# Changing a nanobody against ribosomal protein uL30m

A methionine stands out on one helix of this site, a long, flexible, nonpolar side chain a turn away from a lysine. It belongs to the target, large ribosomal subunit protein uL30m from the fungal family Mytilinidiaceae, of which the sequence here may be a single domain.

Target sequence: MAYFRITLMRSAIGLPAQRKGVLAALGLRKRMATVYHPVTPDVAGQIMAVKELLDVAEVETALTKAEMKDQRRPERGYVVERRAGAGLE

The binder was a nanobody of 119 residues.

Starting sequence: QVQLQESGGGLVQAGGSLRLSCAASGISISDSAMAWYRQTPGKQRERIAIIIDAGLTFYVDSVKGRFTISRDDAKNTMYLQMNSLIPEDTAVYYCNLFRYFGDDRDEFWGRGTQVTVSS

Backbone model:
């Protein structure tokens, strides 16, 4: 199954709440974060709504969070991995 | 009131080409993702291509390199250029439109157009 690889390339600061809501539904919280979603028209519609902020590619395999962490720069001292849903900041 | 109308299907010899069109009315495609599906008798409808814009297109492996999805938002029409056709491409081809607009989620389908590839 093919996946969209989606990276948030620009800050969402100053965007209307509707657009921030689409980014949140995609799981994109901070600049340069990357998520994977199945290639479906539903996800494509979400991408279309915020396309100007994104880099999108098709890949054959979705990386897990652990695999994505291994691909990131090794000099990071820590990464905040937990999301408790609403209220986490 | 929203209608998607496929056209351009027909009979073609293997190795040939066809260009399918999907014209939309009652809705603008400019803020929508669109897709082509196909279905052979007795099988489930298969998604073969998705277009977000000219630089963001996605294909299943069986059509990569042979089919090209495109769109012309000024004409409110999506296209599928089908090259190097083989008999296995014989199917009814459907266009699909998907749009998020605020909290609304809209999905529409065309009636389909028959493509038949003879050897």
């Amino acid at each position: 199954m093919a996946y969209f690889r989606i990276t948030l390339m620009r800050s969402a600061i100053g965007l209307p709440a509707q657009r921030k809501g689409v980014l949140a539904a995609l799981g994109l919280r901070k600049r340069m974060a990357t998520v994977y979603h199945p290639v479906t028209p539903d996800v494509a519609g979400q991408i279309m709504a915020v396309k100007e902020l994104l880099d999108v590619a098709e890949v054959e395999t979705a990386l897990t969070k652990a695999e994505m962490k291994d691909q990131r720069r090794p000099e990071r001292g820590y990464v905040v991995e937990r999301r408790a849903g609403a209220g986490l900041e | 009131q929203v209608q998607l109308q496929e056209s351009g299907g027909g009979l073609v010899q293997a190795g040939g080409s066809l260009r399918l069109s999907c014209a939309a009315s009652g809705i603008s495609i400019s803020d929508s993702a669109m897709a082509w599906y196909r279905q052979t008798p007795g099988k489930q409808r298969e998604r073969i291509a998705i277009i977000i814009d000219a630089g963001l297109t996605f294909y299943v492996d069986s059509v990569k390199g042979r089919f090209t999805i495109s769109r012309d938002d000024a004409k409110n029409t999506m296209y599928l250029q089908m090259n190097s056709l083989i008999p296995e491409d014989t199917a009814v081809y459907y266009c699909n439109l998907f749009r998020y607009f605020g909290d609304d989620r809209d999905e529409f389908w065309g009636r389909g157009t028959q493509v038949t590839v003879s050897s």

Numbering runs sequentially along each chain, with no antibody scheme. The methionine is target M48, on a helix running from P41 to K51. The site also takes in helical residues Q18, G21 and V22, strand residues F4, V56 and E58, and loop residues such as V39 and E60.

All structures and effects on binding here were computed, not measured, and are at best reasonable guesses. Each step altered the incumbent, the best design up to that point. The starting nanobody had no reliable modelled placement on the target.

## Step 1: F58S+G102L

This pair was predicted to strengthen binding and became the incumbent. The nanobody now settled into a definite pose, with its CDR2 residue S58 lying against target V39 and E58 and hydrogen bonding to the glutamate. L102, in CDR3, made no consistent contact. A small hydroxyl plausibly suited the acidic strand better than a phenyl ring, but the two changes could not be credited separately.

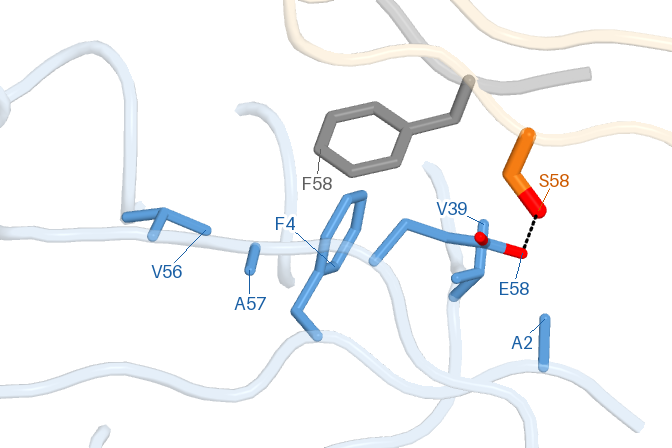
F58S near target F4, V39 and E58, with the old side chain in gray, the new one in orange and target residues in blue. Here and below, any dashes link polar atoms that lie close in one sampled model; the text counts only contacts that most of the models share.

## Step 2: T57K

Predicted binding was essentially unchanged by T57K, so threonine stayed. Both side chains at this CDR2 position only grazed target E58, and the lysine formed no salt bridge with it. Elsewhere, binder D53 paired with target K51 and binder L102 reached target Q18, without any net benefit.

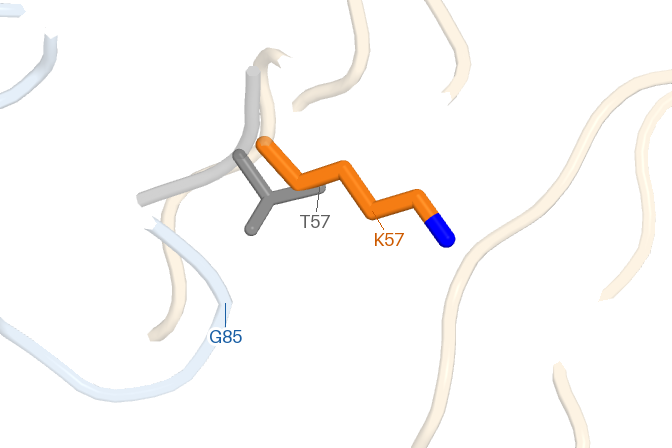
T57K shown with target G85.

## Step 3: I50T

The I50T variant was predicted to bind worse and was dropped. The CDR2 isoleucine had rested on target A44, whereas with threonine no reliable pose emerged. An alanine methyl offers a hydroxyl nothing to bond with, so a shorter, more polar side chain was probably a poor partner.

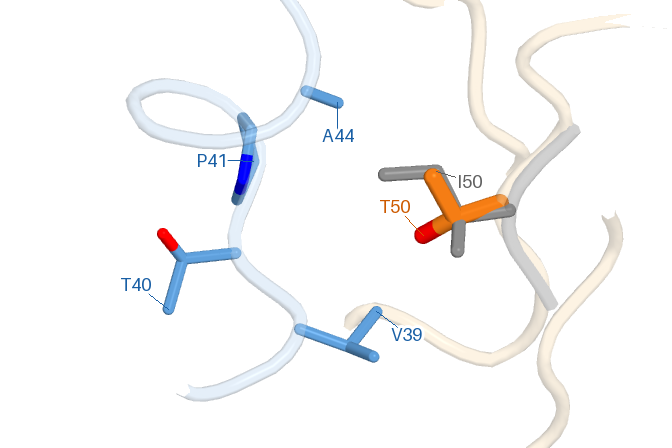
I50T beside target V39, T40, P41 and A44.

## Step 4: S58F+R105W

Together these changes were predicted to weaken binding greatly, and neither was kept. In the incumbent, binder S58 hydrogen bonded to target E58, and R105 in CDR3 formed a salt bridge with target D42. Aromatic rings replaced both polar groups, and the complex could no longer be placed with confidence. Either change, or both, could have been responsible.

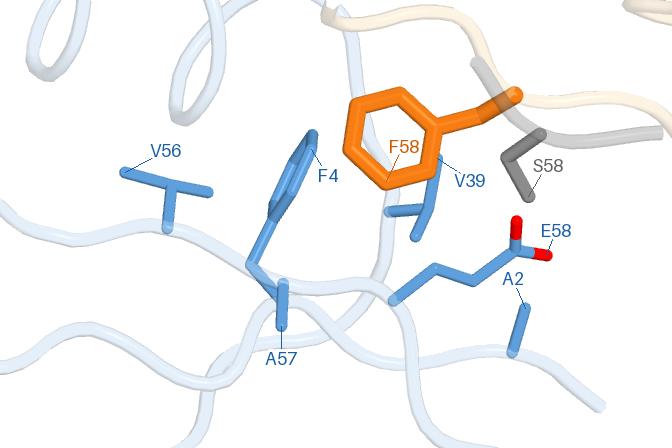
S58F with target F4, V39, V56 and E58.

## Step 5: F98V+Y100T

Shrinking these CDR3 residues left predicted binding about where it was, and the incumbent stood. Binder F98 had covered target P41, D42 and G45, while valine reached only P41. Binder Y100 had lain against target V22, G45 and Q46, while threonine merely brushed D42, G45 and Q46. The contacts did not explain why losing so much packing cost so little.

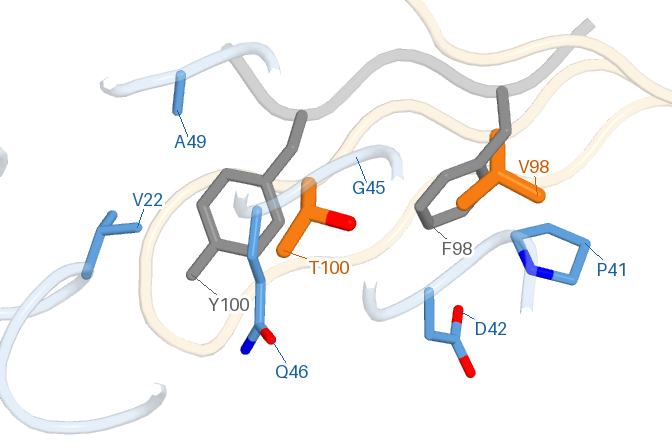
F98V+Y100T among target V22, P41, D42, G45 and Q46.

## Step 6: I52F

I52F was predicted to bind far worse and was discarded. This CDR2 isoleucine had nestled among target F4, A44, I47 and M48, a nonpolar patch where helix meets strand. Phenylalanine gave no dependable pose. Since it is also hydrophobic, the likely problem was shape, with a broad, rigid ring unable to fit where the branched chain had.

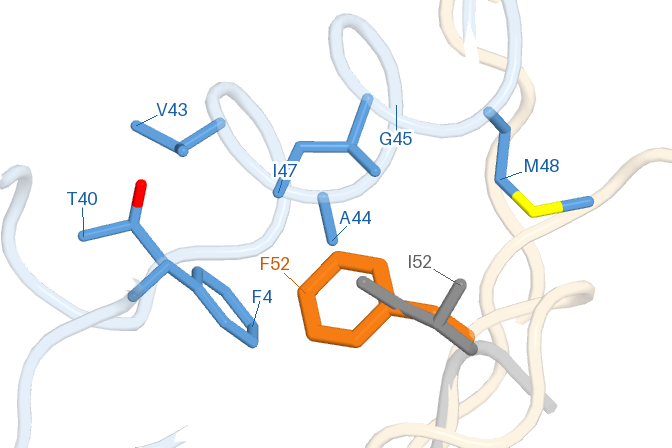
I52F laid onto the earlier design's pose, with target F4, A44, I47 and M48.

## Step 7: Y100F

Removing the tyrosine hydroxyl made no appreciable difference to predicted binding, and Y100 was retained. The phenylalanine still lay on target G45 and Q46, although it no longer reached V22. Neither the hydroxyl nor that contact appeared essential.

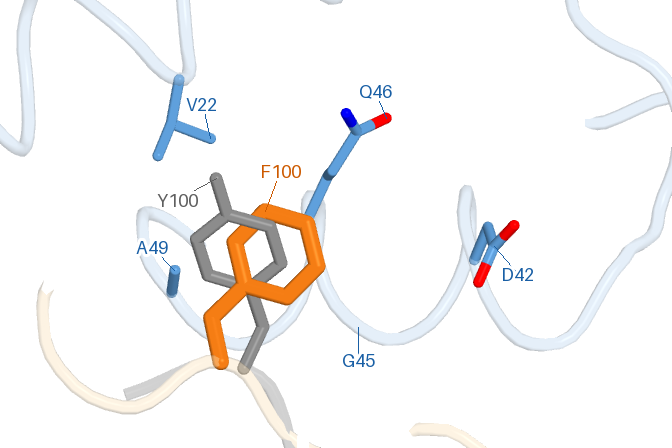
Y100F near target V22, G45 and Q46.

## Step 8: S30T+I50V

This combination was predicted to weaken binding and was set aside. In CDR1, serine and threonine at position 30 both just skimmed target M48. At binder position 50, valine touched target V39 instead of A44. Losing the A44 contact would fit the result with I50T, but the valine was not tested alone.

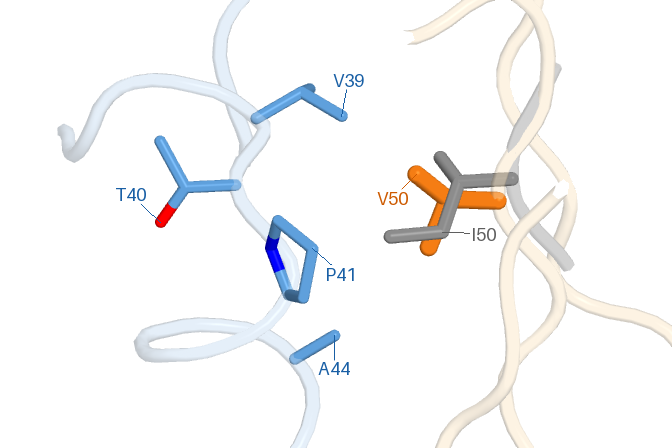
I50V with target V39, T40, P41 and A44.

## Step 9: S32A

With S32A the nanobody was predicted to bind better, and the change was carried forward. This CDR1 position had only glancing contact with target M48 before and after, so the contacts gave no explanation. Alanine may have been an easier neighbor for methionine than a hydroxyl, or it may have steadied the loop.

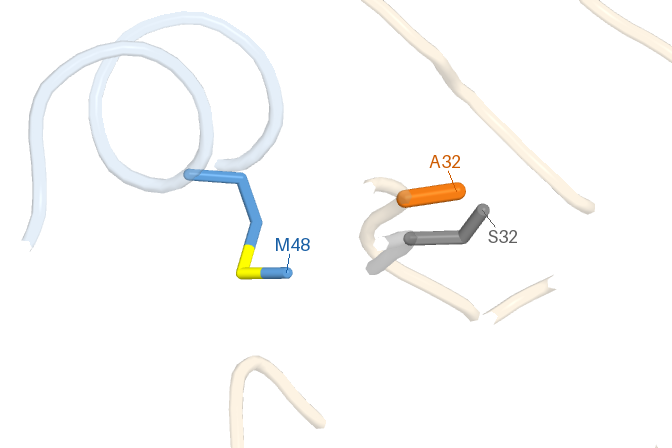
S32A next to target M48.

## Step 10: Y100H

Histidine at position 100 was predicted to weaken binding, so tyrosine stayed. It kept the packing on target G45 and Q46 and lost V22, just as phenylalanine had done without penalty. Polarity alone was not a convincing reason either, since threonine had been tolerated alongside F98V. The cost may have been specific to the imidazole ring.

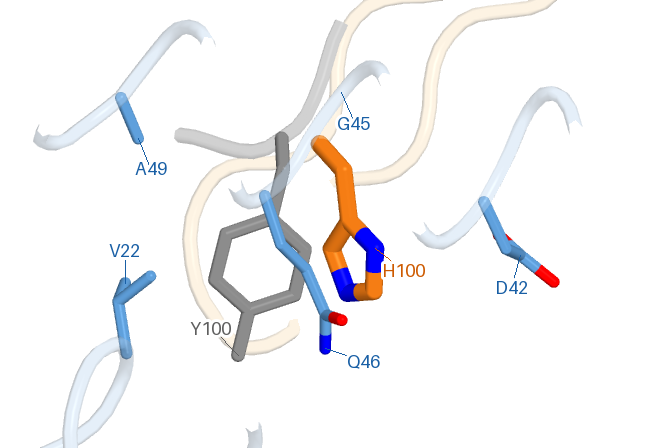
Y100H beside target V22, G45 and Q46.

## Step 11: I52E

A large loss of binding was predicted for I52E, which was rejected. Isoleucine's packing against target F4, A44, I47 and M48 gave way to a model with no trustworthy pose. A carboxylate in that patch would have to shed water with little in return, and nearby target K51 apparently could not compensate. Together with I52F, this suggested that the position needed both nonpolar character and a suitable shape.

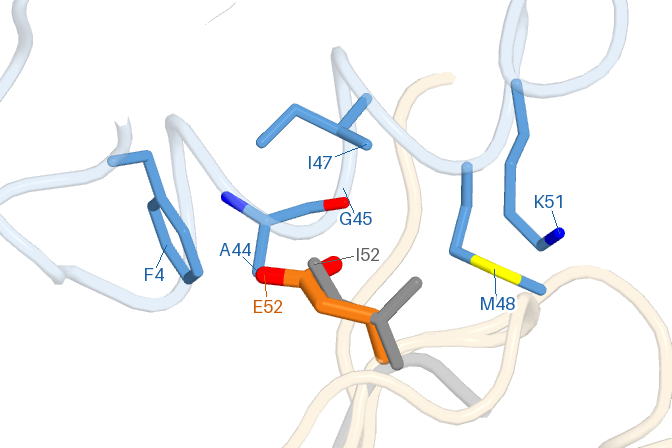
I52E laid onto the earlier design's pose, with target F4, A44, I47, M48 and K51.

## Step 12: S58F+R105N

The nanobody was predicted to bind far worse with this pair, and the incumbent held. Binder F58 spread over target F4, V56, A57 and E58, giving up serine's hydrogen bond, while binder N105 lost arginine's salt bridge to target D42. Binder L102 gained target V22, but binder I52 and L56 both came off target F4, and framework R47 left target P41. The ring may have crowded its CDR2 neighbors away from F4, though its effect was not separated from that of R105N.

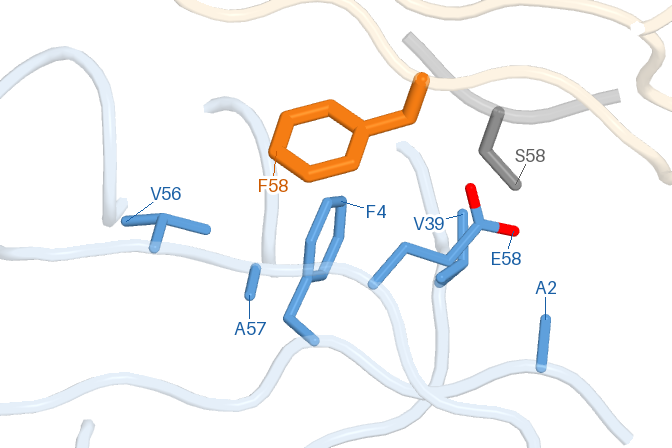
S58F against target F4, V56, A57 and E58.

## Step 13: F98K

F98K was predicted to weaken binding and was not adopted. The lysine still touched target P41 and D42 and added a salt bridge to D42, but it lost phenylalanine's contact with G45. Valine had also lost G45, with no net penalty in its pair, so the charge seemed the likelier cause. The ion pair perhaps did not repay the cost of partly burying an amine.

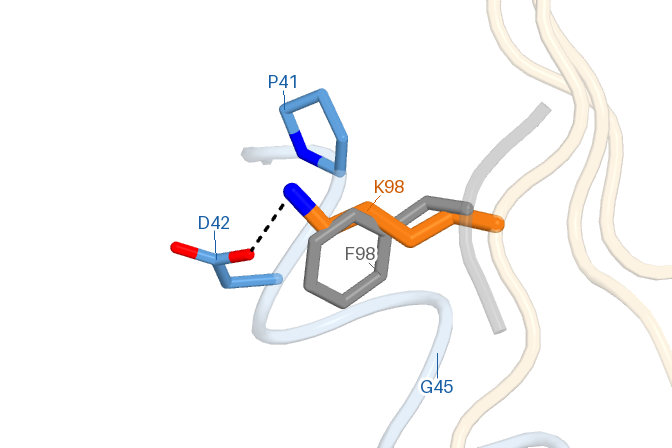
F98K with target P41, D42 and G45.

## Step 14: A33V

Enlarging this CDR1 residue was predicted to strengthen binding, and A33V joined the incumbent. Valine sat on target A44, as alanine had, while binder I50 came off A44 and binder R47 came off target P41. The extra methyl groups probably filled the space over A44 more snugly, enough to outweigh those losses.

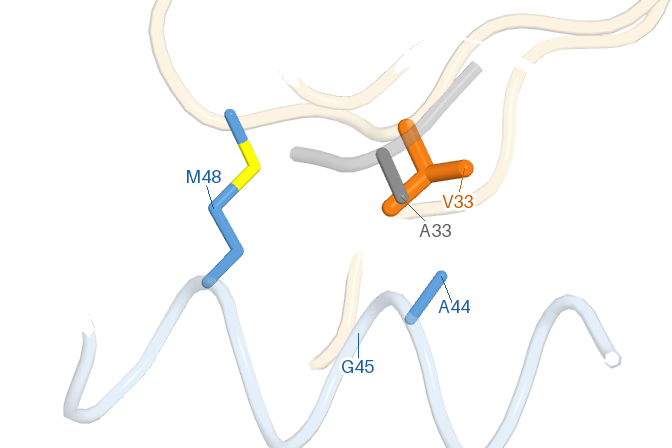
A33V near target A44, G45 and M48.

## Step 15: I52M+D53Y

These CDR2 changes were predicted to weaken binding and were both dropped. Binder I52 by then touched target F4, A44, I47, M48 and K51, and methionine failed to keep I47 and K51. Binder D53 had formed a salt bridge with K51, which tyrosine exchanged for packing on M48 and K51. Binder I50 also lost target P41. The looser fit, the missing ion pair or both could have accounted for the result.

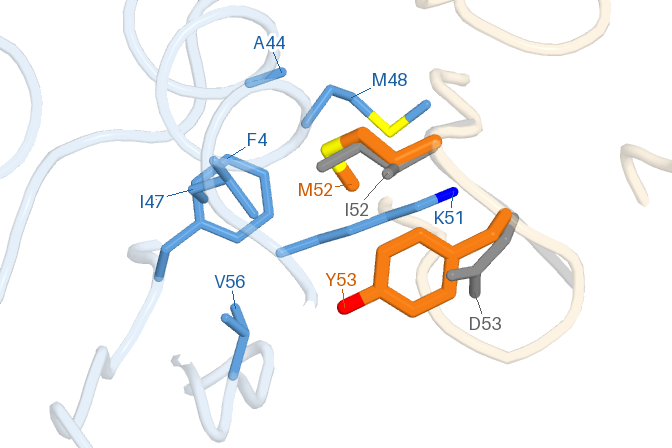
I52M+D53Y among target F4, A44, I47, M48 and K51.

## Step 16: R105S+E107S

The double serine variant was predicted to bind better and replaced the incumbent. Binder R105 gave up its salt bridge with target D42, and position 107 had no lasting target contact before or after. Meanwhile binder L102 gained packing on target G21 and V22. Removing the long charged side chains may have let CDR3 settle against that helix, although neither change was isolated. The salt bridge was evidently dispensable here, which cast more suspicion on F58 in steps 4 and 12.

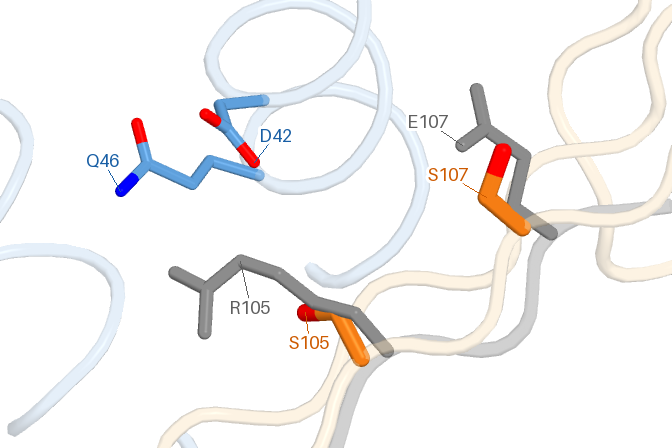
R105S+E107S shown with target D42 and Q46.

## The resulting design

The best design overall carried S32A+A33V+F58S+G102L+R105S+E107S. It was predicted to bind far better than the starting nanobody, with a confidently modelled interface.

Final sequence: QVQLQESGGGLVQAGGSLRLSCAASGISISDAVMAWYRQTPGKQRERIAIIIDAGLTSYVDSVKGRFTISRDDAKNTMYLQMNSLIPEDTAVYYCNLFRYFLDDSDSFWGRGTQVTVSS

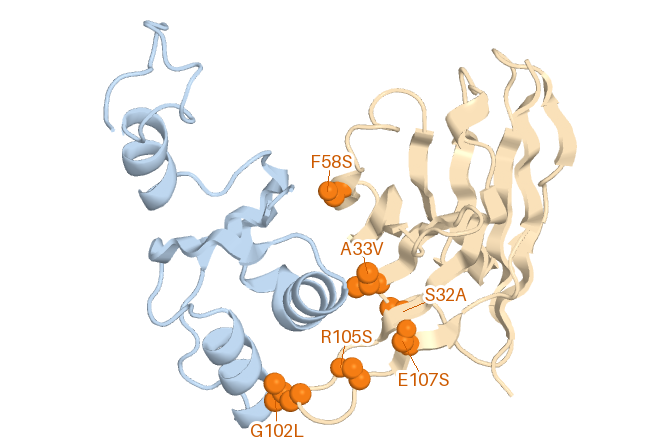
The whole final complex, with the target in pale blue, the binder in pale orange and side chains that differ from the start as orange spheres.

## What the predictions favored for this target

The predictions favored close-fitting aliphatic side chains along the helix bearing target M48. Binder I52 was central, touching target F4, A44, I47, M48 and K51. Around it, binder V33 covered target A44, binder I50 lay on target P41, and binder L56 lay on target F4 and V56. Alanine was preferred to serine at binder position 32.

Polar contacts ringed this core. Binder S58 hydrogen bonded to target E58, binder D53 paired with target K51, and framework R47 bonded to the backbone of target V39. Framework K64 paired with target E60, although the like charge of binder D61 sat close by. None of these was tested in isolation.

CDR3 was more permissive. Binder F98 covered target P41 and D42, binder Y100 lay on target V22, G45 and Q46 with a hydrogen bond to Q46, and binder L102 reached target Q18, G21 and V22. The smaller F98V+Y100T pair was tolerated, and serines at 105 and 107 were favored together.

The models argued against an aromatic ring or an acid at binder position 52, threonine at 50, lysine at 98, histidine at 100 and, less directly, phenylalanine at 58. A salt bridge to target D42 did not appear worth pursuing at the expense of nonpolar packing.